The target was large ribosomal subunit protein uL22, or possibly one domain of it, from an unclassified member of Candidatus Omnitrophota: MEARAVTKYIRIAPRKMRLVINQVRFKPVKRALDTLARLNKKAARLVEKTLKSAEANAKDLKMDESRLFVRDIRADGGPSLKRYMSRSMGRADVILKRSTHLRVVLGEREVRVQAPESTKETKPSKAESPKSVKKPRVQRKAAGASK

The starting design was a minibinder of 94 residues: SFMEEEIKRRVVEEGERVIKEYEGKPAEEIYDKAMQVIEGFYEEYEDERYRMLVFYYMNKYLLEYLLEKGPKDPAREEIIKNLKENLKTIEESQ

In silico complex, binder last:
Amino acid sequence: MEARAVTKYIRIAPRKMRLVINQVRFKPVKRALDTLARLNKKAARLVEKTLKSAEANAKDLKMDESRLFVRDIRADGGPSLKRYMSRSMGRADVILKRSTHLRVVLGEREVRVQAPESTKETKPSKAESPKSVKKPRVQRKAAGASK
Amino acid sequence: SFMEEEIKRRVVEEGERVIKEYEGKPAEEIYDKAMQVIEGFYEEYEDERYRMLVFYYMNKYLLEYLLEKGPKDPAREEIIKNLKENLKTIEESQ
């Protein structure tokens, strides 16, 4: 089960965003928020905001907030915005201002389970329904677009 | 396990391609490209353990490269710090 949040059109270049998001990838959400809070960067505030939105979505899905971790986080390039320089230089200059789409995906991590019976219940509960093993059913989110 | 070794091998191969393609580029560009390669692996691997291994081995490979042979541009110190923190975080979660 996953909780997601996306913030689009961030006026920060994707490369600058990646330096921040790679410091929180795979961390428990609370440690990720602590890390972001100590960074004095605008990118960190935006990642923090998006991460908090994903955490709220996880709560709405009834996920265990104490086991949330950053399963995936990425900064994709968004549309570039044109900015025109003053004509005081004798001609129009165009500066491209890059933008970023930030996507956060949270999952639940085993804390340190000691599930004596193999964890979960795939035991021989007769549900021979194939794949009674918790499925990441093929492609369930492999494309990220299918539901 | 056999999957872990395969992932390590594939990640190192792609890291070598990045370094070869970006020879002469600043460390920040090499780092950025390597992170994009990681995201490509994530589209292939959905299992959390495999994604963590991809991230781990790419960070480890880049760190070793930057410490030994990589560009000496001023920004490399921040990248090295980030790589060390990423590895420490993963190692502590195990």
């Amino acid at each position: 089960m996953e909780a997601r949040a996306v913030t689009k059109y961030i006026r920060i270049a994707p490369r600058k965003m990646r330096l921040v998001i790679n410091q929180v990838r795979f961390k428990p959400v609370k440690r990720a928020l602590d890390t972001l809070a100590r960074l004095n960067k605008k990118a960190a505030r935006l990642v923090e905001k998006t991460l908090k939105s994903a955490e709220a979505n996880a709560k709405d899905l009834k996920m265990d907030e104490s086991r949330l971790f950053v399963r995936d986080i990425r900064a994709d390039g968004g549309p570039s915005l044109k900015r025109y320089m003053s004509r005081s230089m004798g001609r129009a200059d165009v500066i491209l201002k890059r933008s970023t789409h930030l996507r956060v995906v949270l999952g639940e991590r085993e804390v340190r389970v000691q599930a004596p019976e193999s964890t979960k219940e795939t035991k021989p509960s007769k549900a021979e329904s194939p794949k009674s093993v918790k499925k990441p059913r093929v492609q369930r989110k492999a494309a990220g677009a299918s539901k | 396990s056999f999957m872990e070794e395969e992932i390590k091998r594939r990640v190192v191969e792609e890291g070598e391609r990045v370094i070869k393609e970006y020879e002469g580029k600043p460390a920040e560009e090499i780092y950025d490209k390597a992170m994009q390669v990681i995201e490509g692996f994530y589209e292939e691997y959905e299992d959390e353990r495999y994604r963590m291994l991809v991230f781990y081995y790419m960070n480890k490979y880049l760190l070793e490269y930057l410490l030994e042979k990589g560009p000496k541009d001023p920004a490399r110190e921040e990248i090295i710090k980030n790589l060390k923190e990423n590895l420490k975080t993963i190692e502590e979660s195990q």

The site on the target was rich in positive charge. It ran along a helix bearing Arg15, Arg18, Leu19, Asn22 and Gln23, through a loop containing Arg25, Phe26 and Lys27, and across to Phe69 on a strand. The binder's second helix lay against the target helix, its third covered the two target phenylalanines, and its fourth hydrogen-bonded to the target's Gln23 and the backbone of Asn22. All structures and binding effects described here were computed, and none was measured. The starting design served as the first baseline, and a substitution was carried forward only if it improved the prediction.

Trial 1 engineered phenylalanine 55 to tyrosine into the binder, and the target was predicted to find it an essentially unchanged partner. On the third helix, Phe55 had rested against the target's Arg25 and Phe26. Tyrosine kept both contacts and added a hydrogen bond to the backbone of Arg25. The binder also shifted, so that its Glu85 gained salt bridges to the target's Lys27 and Arg38 while its Glu28, Tyr31 and Asn86 lost contacts along the target helix. These gains and losses may have cancelled, and the baseline kept Phe55.

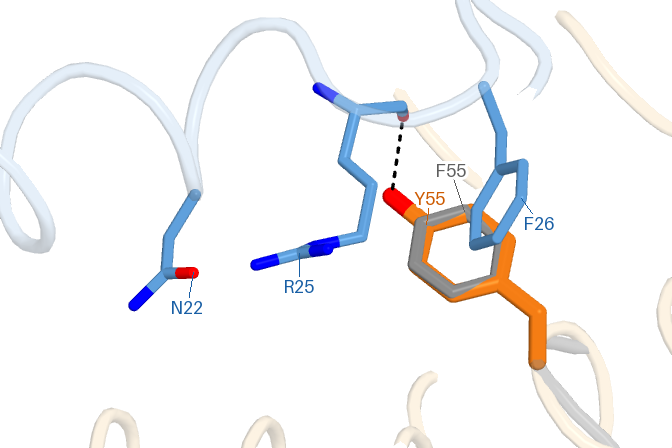
Phenylalanine 55 to tyrosine, with the old side chain in gray, the new one in orange and the target's Asn22, Arg25 and Phe26 in blue. Here and below, any dashes link polar atoms that lie close in one sampled model; the text counts only contacts that most of the models share.

Bearing the glutamate 28 to lysine substitution in trial 2, the binder was predicted to bind far less strongly. Glu28, on the second helix, had lain against the target's Arg15, whereas the lysine variant could not be placed reliably on the target. Reversing the charge beside an arginine plausibly turned attraction into repulsion. The baseline stood.

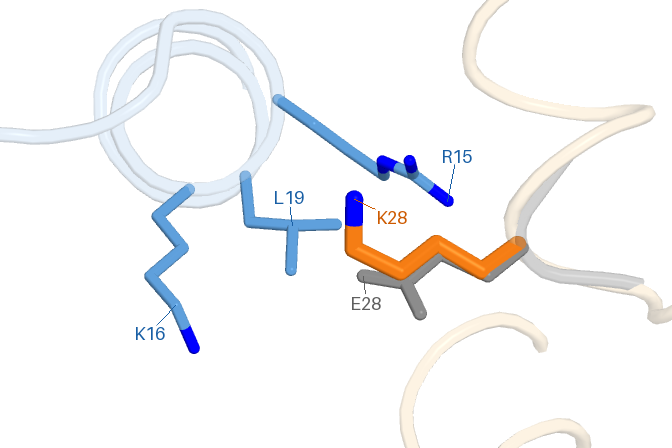
Glutamate 28 to lysine, overlaid on the earlier pose beside the target's Arg15, Lys16 and Leu19.

In trial 3, the computed effect of glutamate 48 to valine on binding was favorable. Both side chains, projecting from the third helix, touched the target's Phe69, but with valine the binder resettled and its Ile90 reached the target's Phe26. A small hydrocarbon probably suited this aromatic surface better than a carboxylate, which is costly to withdraw from water. Val48 entered the baseline.

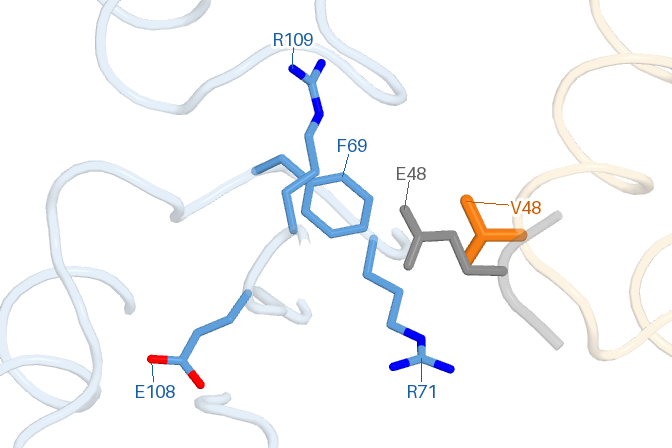
Glutamate 48 to valine, with the target's Phe69, Arg71, Glu108 and Arg109.

Put simply, glutamate 39 to threonine in trial 4 made the modelled binder stick less tightly. Glu39, on the second helix, had only grazed the target's Arg25 and Arg74, and threonine made no lasting contact. The binder moved, losing contacts from its Asp32 and Gln36 to the target's Arg15 and Arg18, along with its Asn86 hydrogen bond. Because opposite charges attract at a distance, the glutamate may have contributed more than its light touch suggested. It was retained.

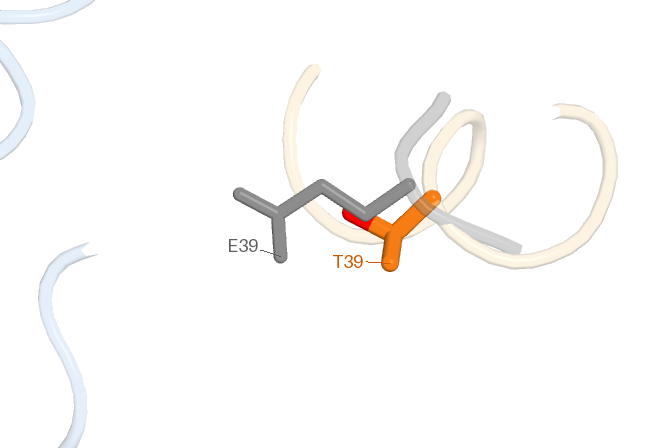
Glutamate 39 to threonine, with the old binder overlaid on the new pose.

Trial 5 changed asparagine 82 to aspartate, and what followed for predicted binding was severe impairment. Asn82, on the fourth helix, had sat against the target's Gln23, while aspartate merely brushed the target's Leu19. The binder also lost the salt bridge from its Glu78 to the target's Lys41 and the hydrogen bond from its Asn86 to the target's Asn22. Aspartate has nearly the shape of asparagine, which suggested that charge, or the loss of a hydrogen-bond donor, was responsible. The substitution was dropped.

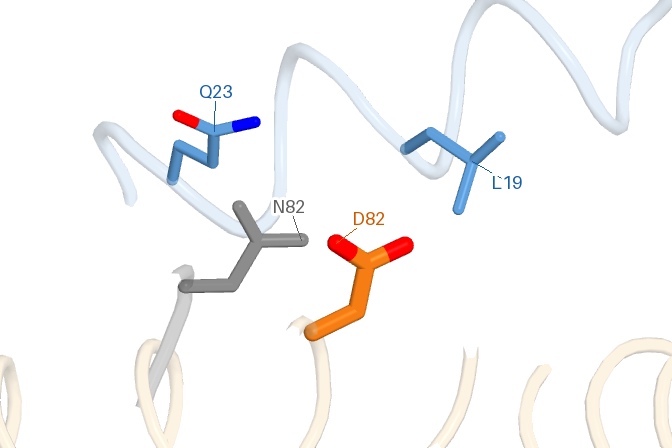
Asparagine 82 to aspartate, with the target's Leu19 and Gln23.

With asparagine 86 to aspartate engineered into the binder in trial 6, the target was expected to find it a much looser partner. Asn86, a turn further along the fourth helix, had hydrogen-bonded to the backbone of the target's Asn22, and the variant had no dependable bound arrangement. An amide can donate a hydrogen bond to a backbone carbonyl, whereas a carboxylate cannot, which offered a likely explanation. Even a positively charged target need not welcome an acid everywhere. Asn86 stayed.

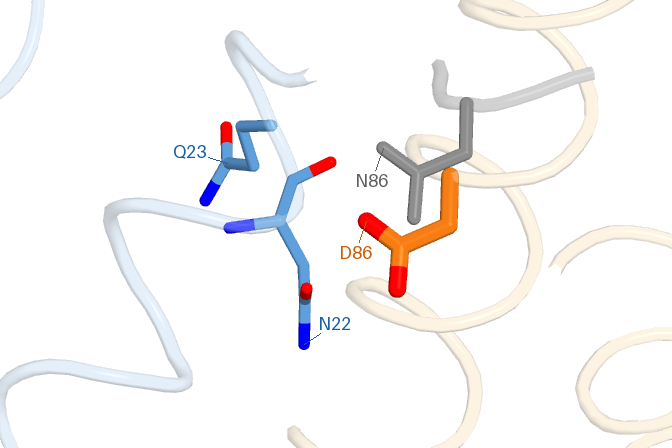
Asparagine 86 to aspartate, with the target's Asn22 and Gln23.

Carrying threonine 89 to alanine in trial 7, the binder was computed to bind less strongly. Alanine still met the target's Lys27 from the fourth helix, as threonine had, but the binder's neighboring Ile90 came away from the target's Phe26. The fuller threonine side chain may have helped seat this stretch of helix against the target loop. The baseline was unchanged.

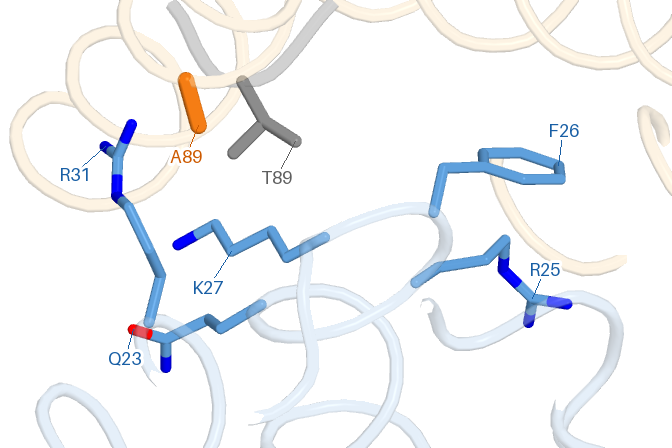
Threonine 89 to alanine, with target residues including Phe26, Lys27 and Arg31.

In trial 8, the predicted effect of isoleucine 79 to serine was strongly detrimental. Ile79, on the fourth helix, had scarcely reached the target's Leu19, and serine had no stable target contact. The binder nevertheless shifted, and its Glu28, Met35 and Gln36 parted from the target's Leu19, Asn22 and Arg18, respectively. Those losses all lay on the binder's second helix, suggesting that hydrophobic bulk at position 79 supported the arrangement of its helices. Serine was not adopted.

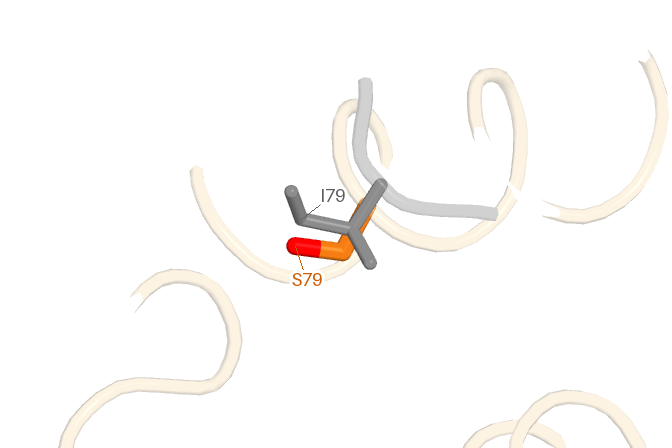
Isoleucine 79 to serine, with the old binder overlaid on the new pose.

In plain terms, methionine 52 to tryptophan in trial 9 was predicted to make the binder stick less tightly. Both residues contacted the target's Phe26 from the third helix. With tryptophan, however, the binder's Val48 left the target's Phe69, its Ile90 left Phe26 and its Glu28 left Leu19. The large, rigid ring probably crowded a patch where flexible methionine could fit among its neighbors. Met52 remained.

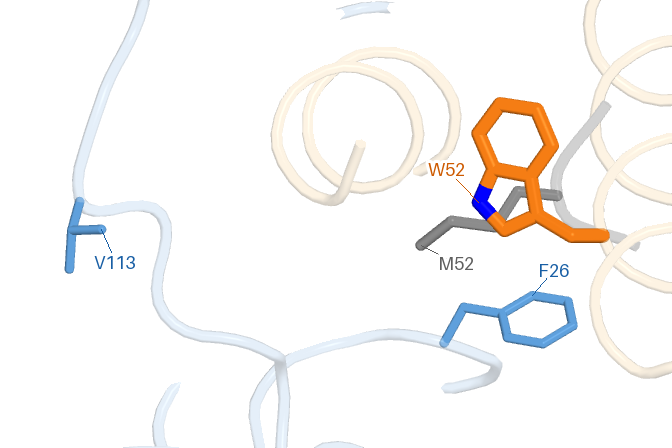
Methionine 52 to tryptophan, with the target's Phe26 and Val113.

Trial 10 changed asparagine 82 to glutamine, and the computed consequence for binding was impairment. Glutamine preserved the contact with the target's Gln23, but the binder moved. Its Arg51 gained a salt bridge to the target's Asp72, while its Glu78 salt bridge and Asn86 hydrogen bond disappeared, as they had with aspartate. Together, the two substitutions suggested that position 82 needed both a neutral amide and a short reach. The baseline kept asparagine.

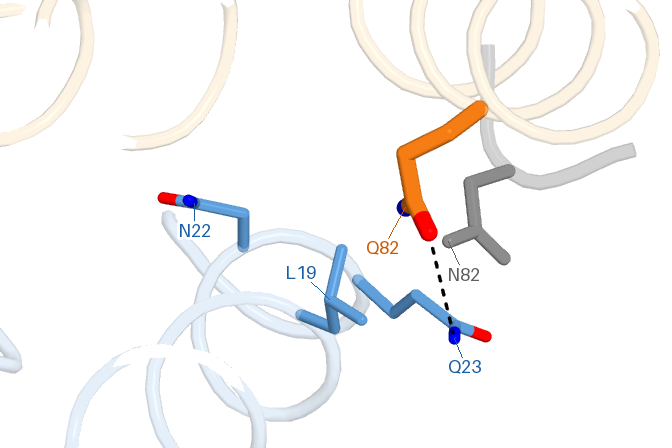
Asparagine 82 to glutamine, with the target's Leu19, Asn22 and Gln23.

When trial 11 introduced glutamate 29 to valine, the target was predicted to find the binder much the same partner as before. Either side chain on the second helix only skimmed the target's Arg15, and no other contacts changed. This position seemed peripheral enough to tolerate losing its charge. With no gain on offer, Glu29 stayed.

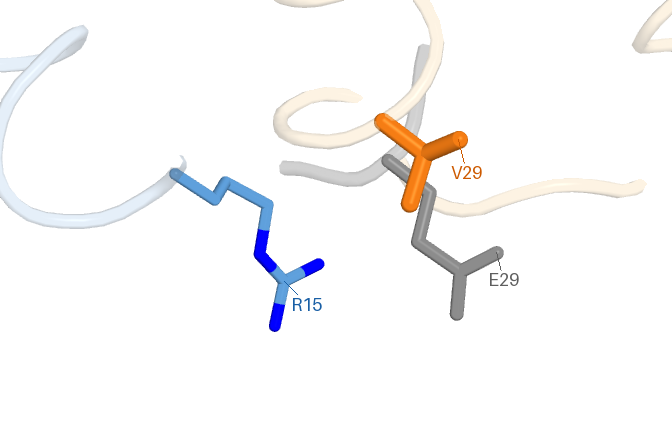
Glutamate 29 to valine, with the target's Arg15.

Bearing isoleucine 79 to leucine in trial 12, the binder was predicted to bind more strongly. Isoleucine's faint contact with the target's Leu19 gave way to no persistent contact at all, so the interface did not explain the gain. Unlike serine, leucine preserved hydrophobic bulk, and its different branching may have suited the helix or the binder's interior better. Leu79 joined Val48 in the baseline.

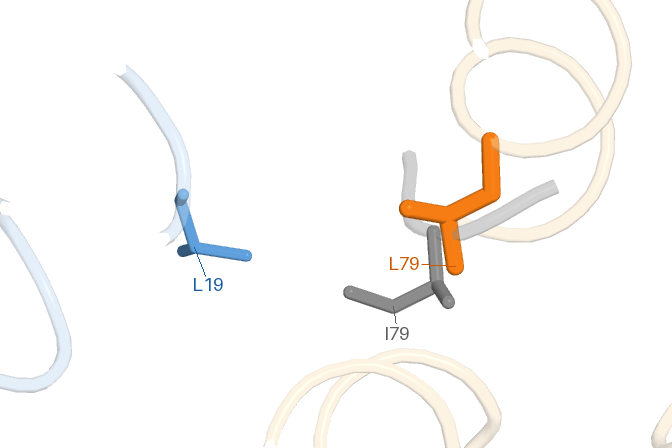
Isoleucine 79 to leucine, with the target's Leu19.

In trial 13, the modelled effect of tyrosine 42 to phenylalanine on binding was favorable. Tyr42, on the second helix, had leaned on the target's Arg25, and phenylalanine engaged both Arg25 and Phe26. Removing the hydroxyl probably let the ring settle into the nonpolar cluster around Phe26 without burying a polar group. Phe42 was carried forward with Val48 and Leu79.

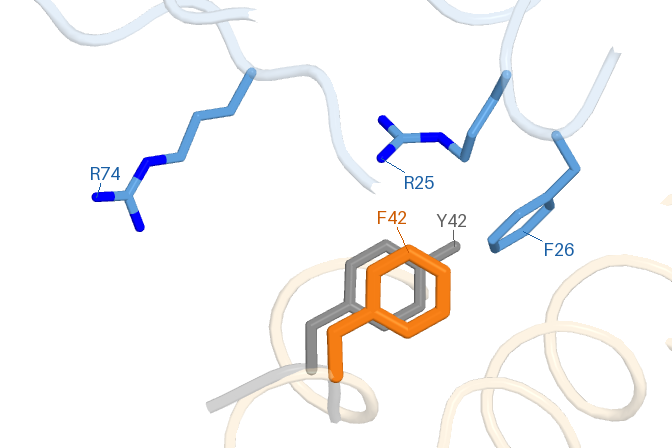
Tyrosine 42 to phenylalanine, with the target's Arg25, Phe26 and Arg74.

Put simply, valine 48 to glutamate in trial 14 made the modelled binder stick less tightly. In this baseline, Val48 nestled against the target's Phe26, Phe69 and Arg71. Restoring glutamate exchanged that packing for a salt bridge to Arg71, shifted the binder and separated its Met52 from the target's Phe69. In agreement with trial 3, nonpolar packing appeared to be worth more here than a charge. Val48 was kept.

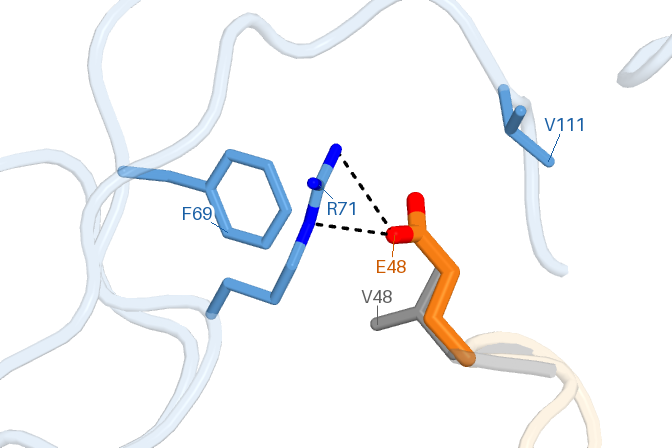
Valine 48 to glutamate, with the old binder overlaid on the new pose near the target's Phe69, Arg71 and Val111.

Trial 15 changed phenylalanine 55 to glutamate, and what followed for predicted binding was a large impairment. Phe55 had covered the target's Arg25 and Phe26, and with glutamate no trustworthy complex emerged. Since tyrosine had been tolerated here, the likely requirement was a broad aromatic surface, which an acid could not replace even beside an arginine. The baseline kept Phe55.

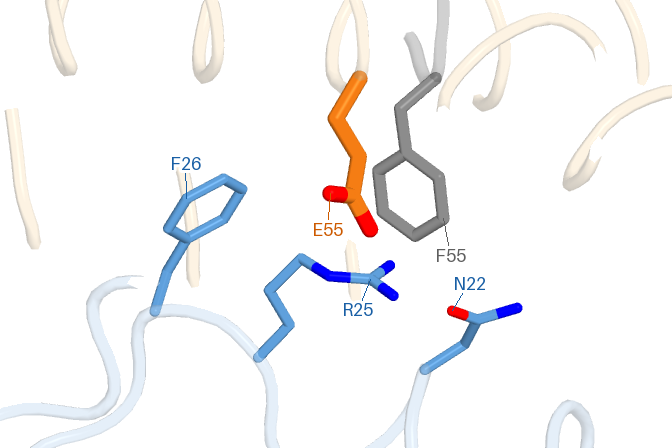
Phenylalanine 55 to glutamate, with the target's Asn22, Arg25 and Phe26.

The best design overall combined tyrosine 42 to phenylalanine, glutamate 48 to valine and isoleucine 79 to leucine. Its predicted binding was far better than that of the starting design, and its interface was modelled with confidence.

Its sequence was: SFMEEEIKRRVVEEGERVIKEYEGKPAEEIYDKAMQVIEGFFEEYEDVRYRMLVFYYMNKYLLEYLLEKGPKDPAREELIKNLKENLKTIEESQ

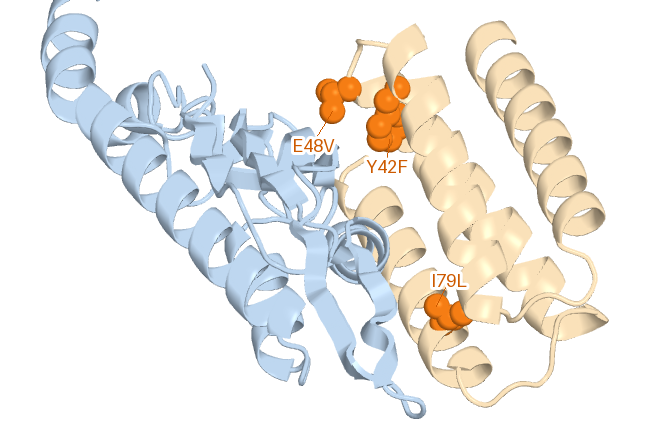
The whole final complex, with the target in pale blue, the binder in pale orange and the side chains that differ from the start as orange spheres.

Against this target, the predictions favored a nonpolar cluster around the target's Phe26 and Phe69, supplied by the binder's Phe42, Val48, Met52, Phe55 and Ile90. The preferred side chains were a ring without a hydroxyl at 42, a compact hydrophobe at 48, a flexible one at 52 and an aromatic at 55. On the fourth helix, they favored short neutral amides at 82 and 86, facing the target's Gln23 and Asn22 backbone, and threonine over alanine at 89. Leucine did best at 79, apparently in a supporting role.

Around these positions, binder acids paired with the target's positive residues in the final model: Asp32 with Arg18, Glu39 with Arg25, Glu85 with Lys27 and Arg38, and Glu92 with Arg31. Of these, only Glu39 was tested, and it was preferred to threonine. Matching charge was not a rule for the whole surface, however, since the predictions disfavored acids at binder positions 48, 55, 82 and 86. They also argued against a positive charge at 28, a bulky ring at 52, a small polar residue at 79 and a longer amide at 82.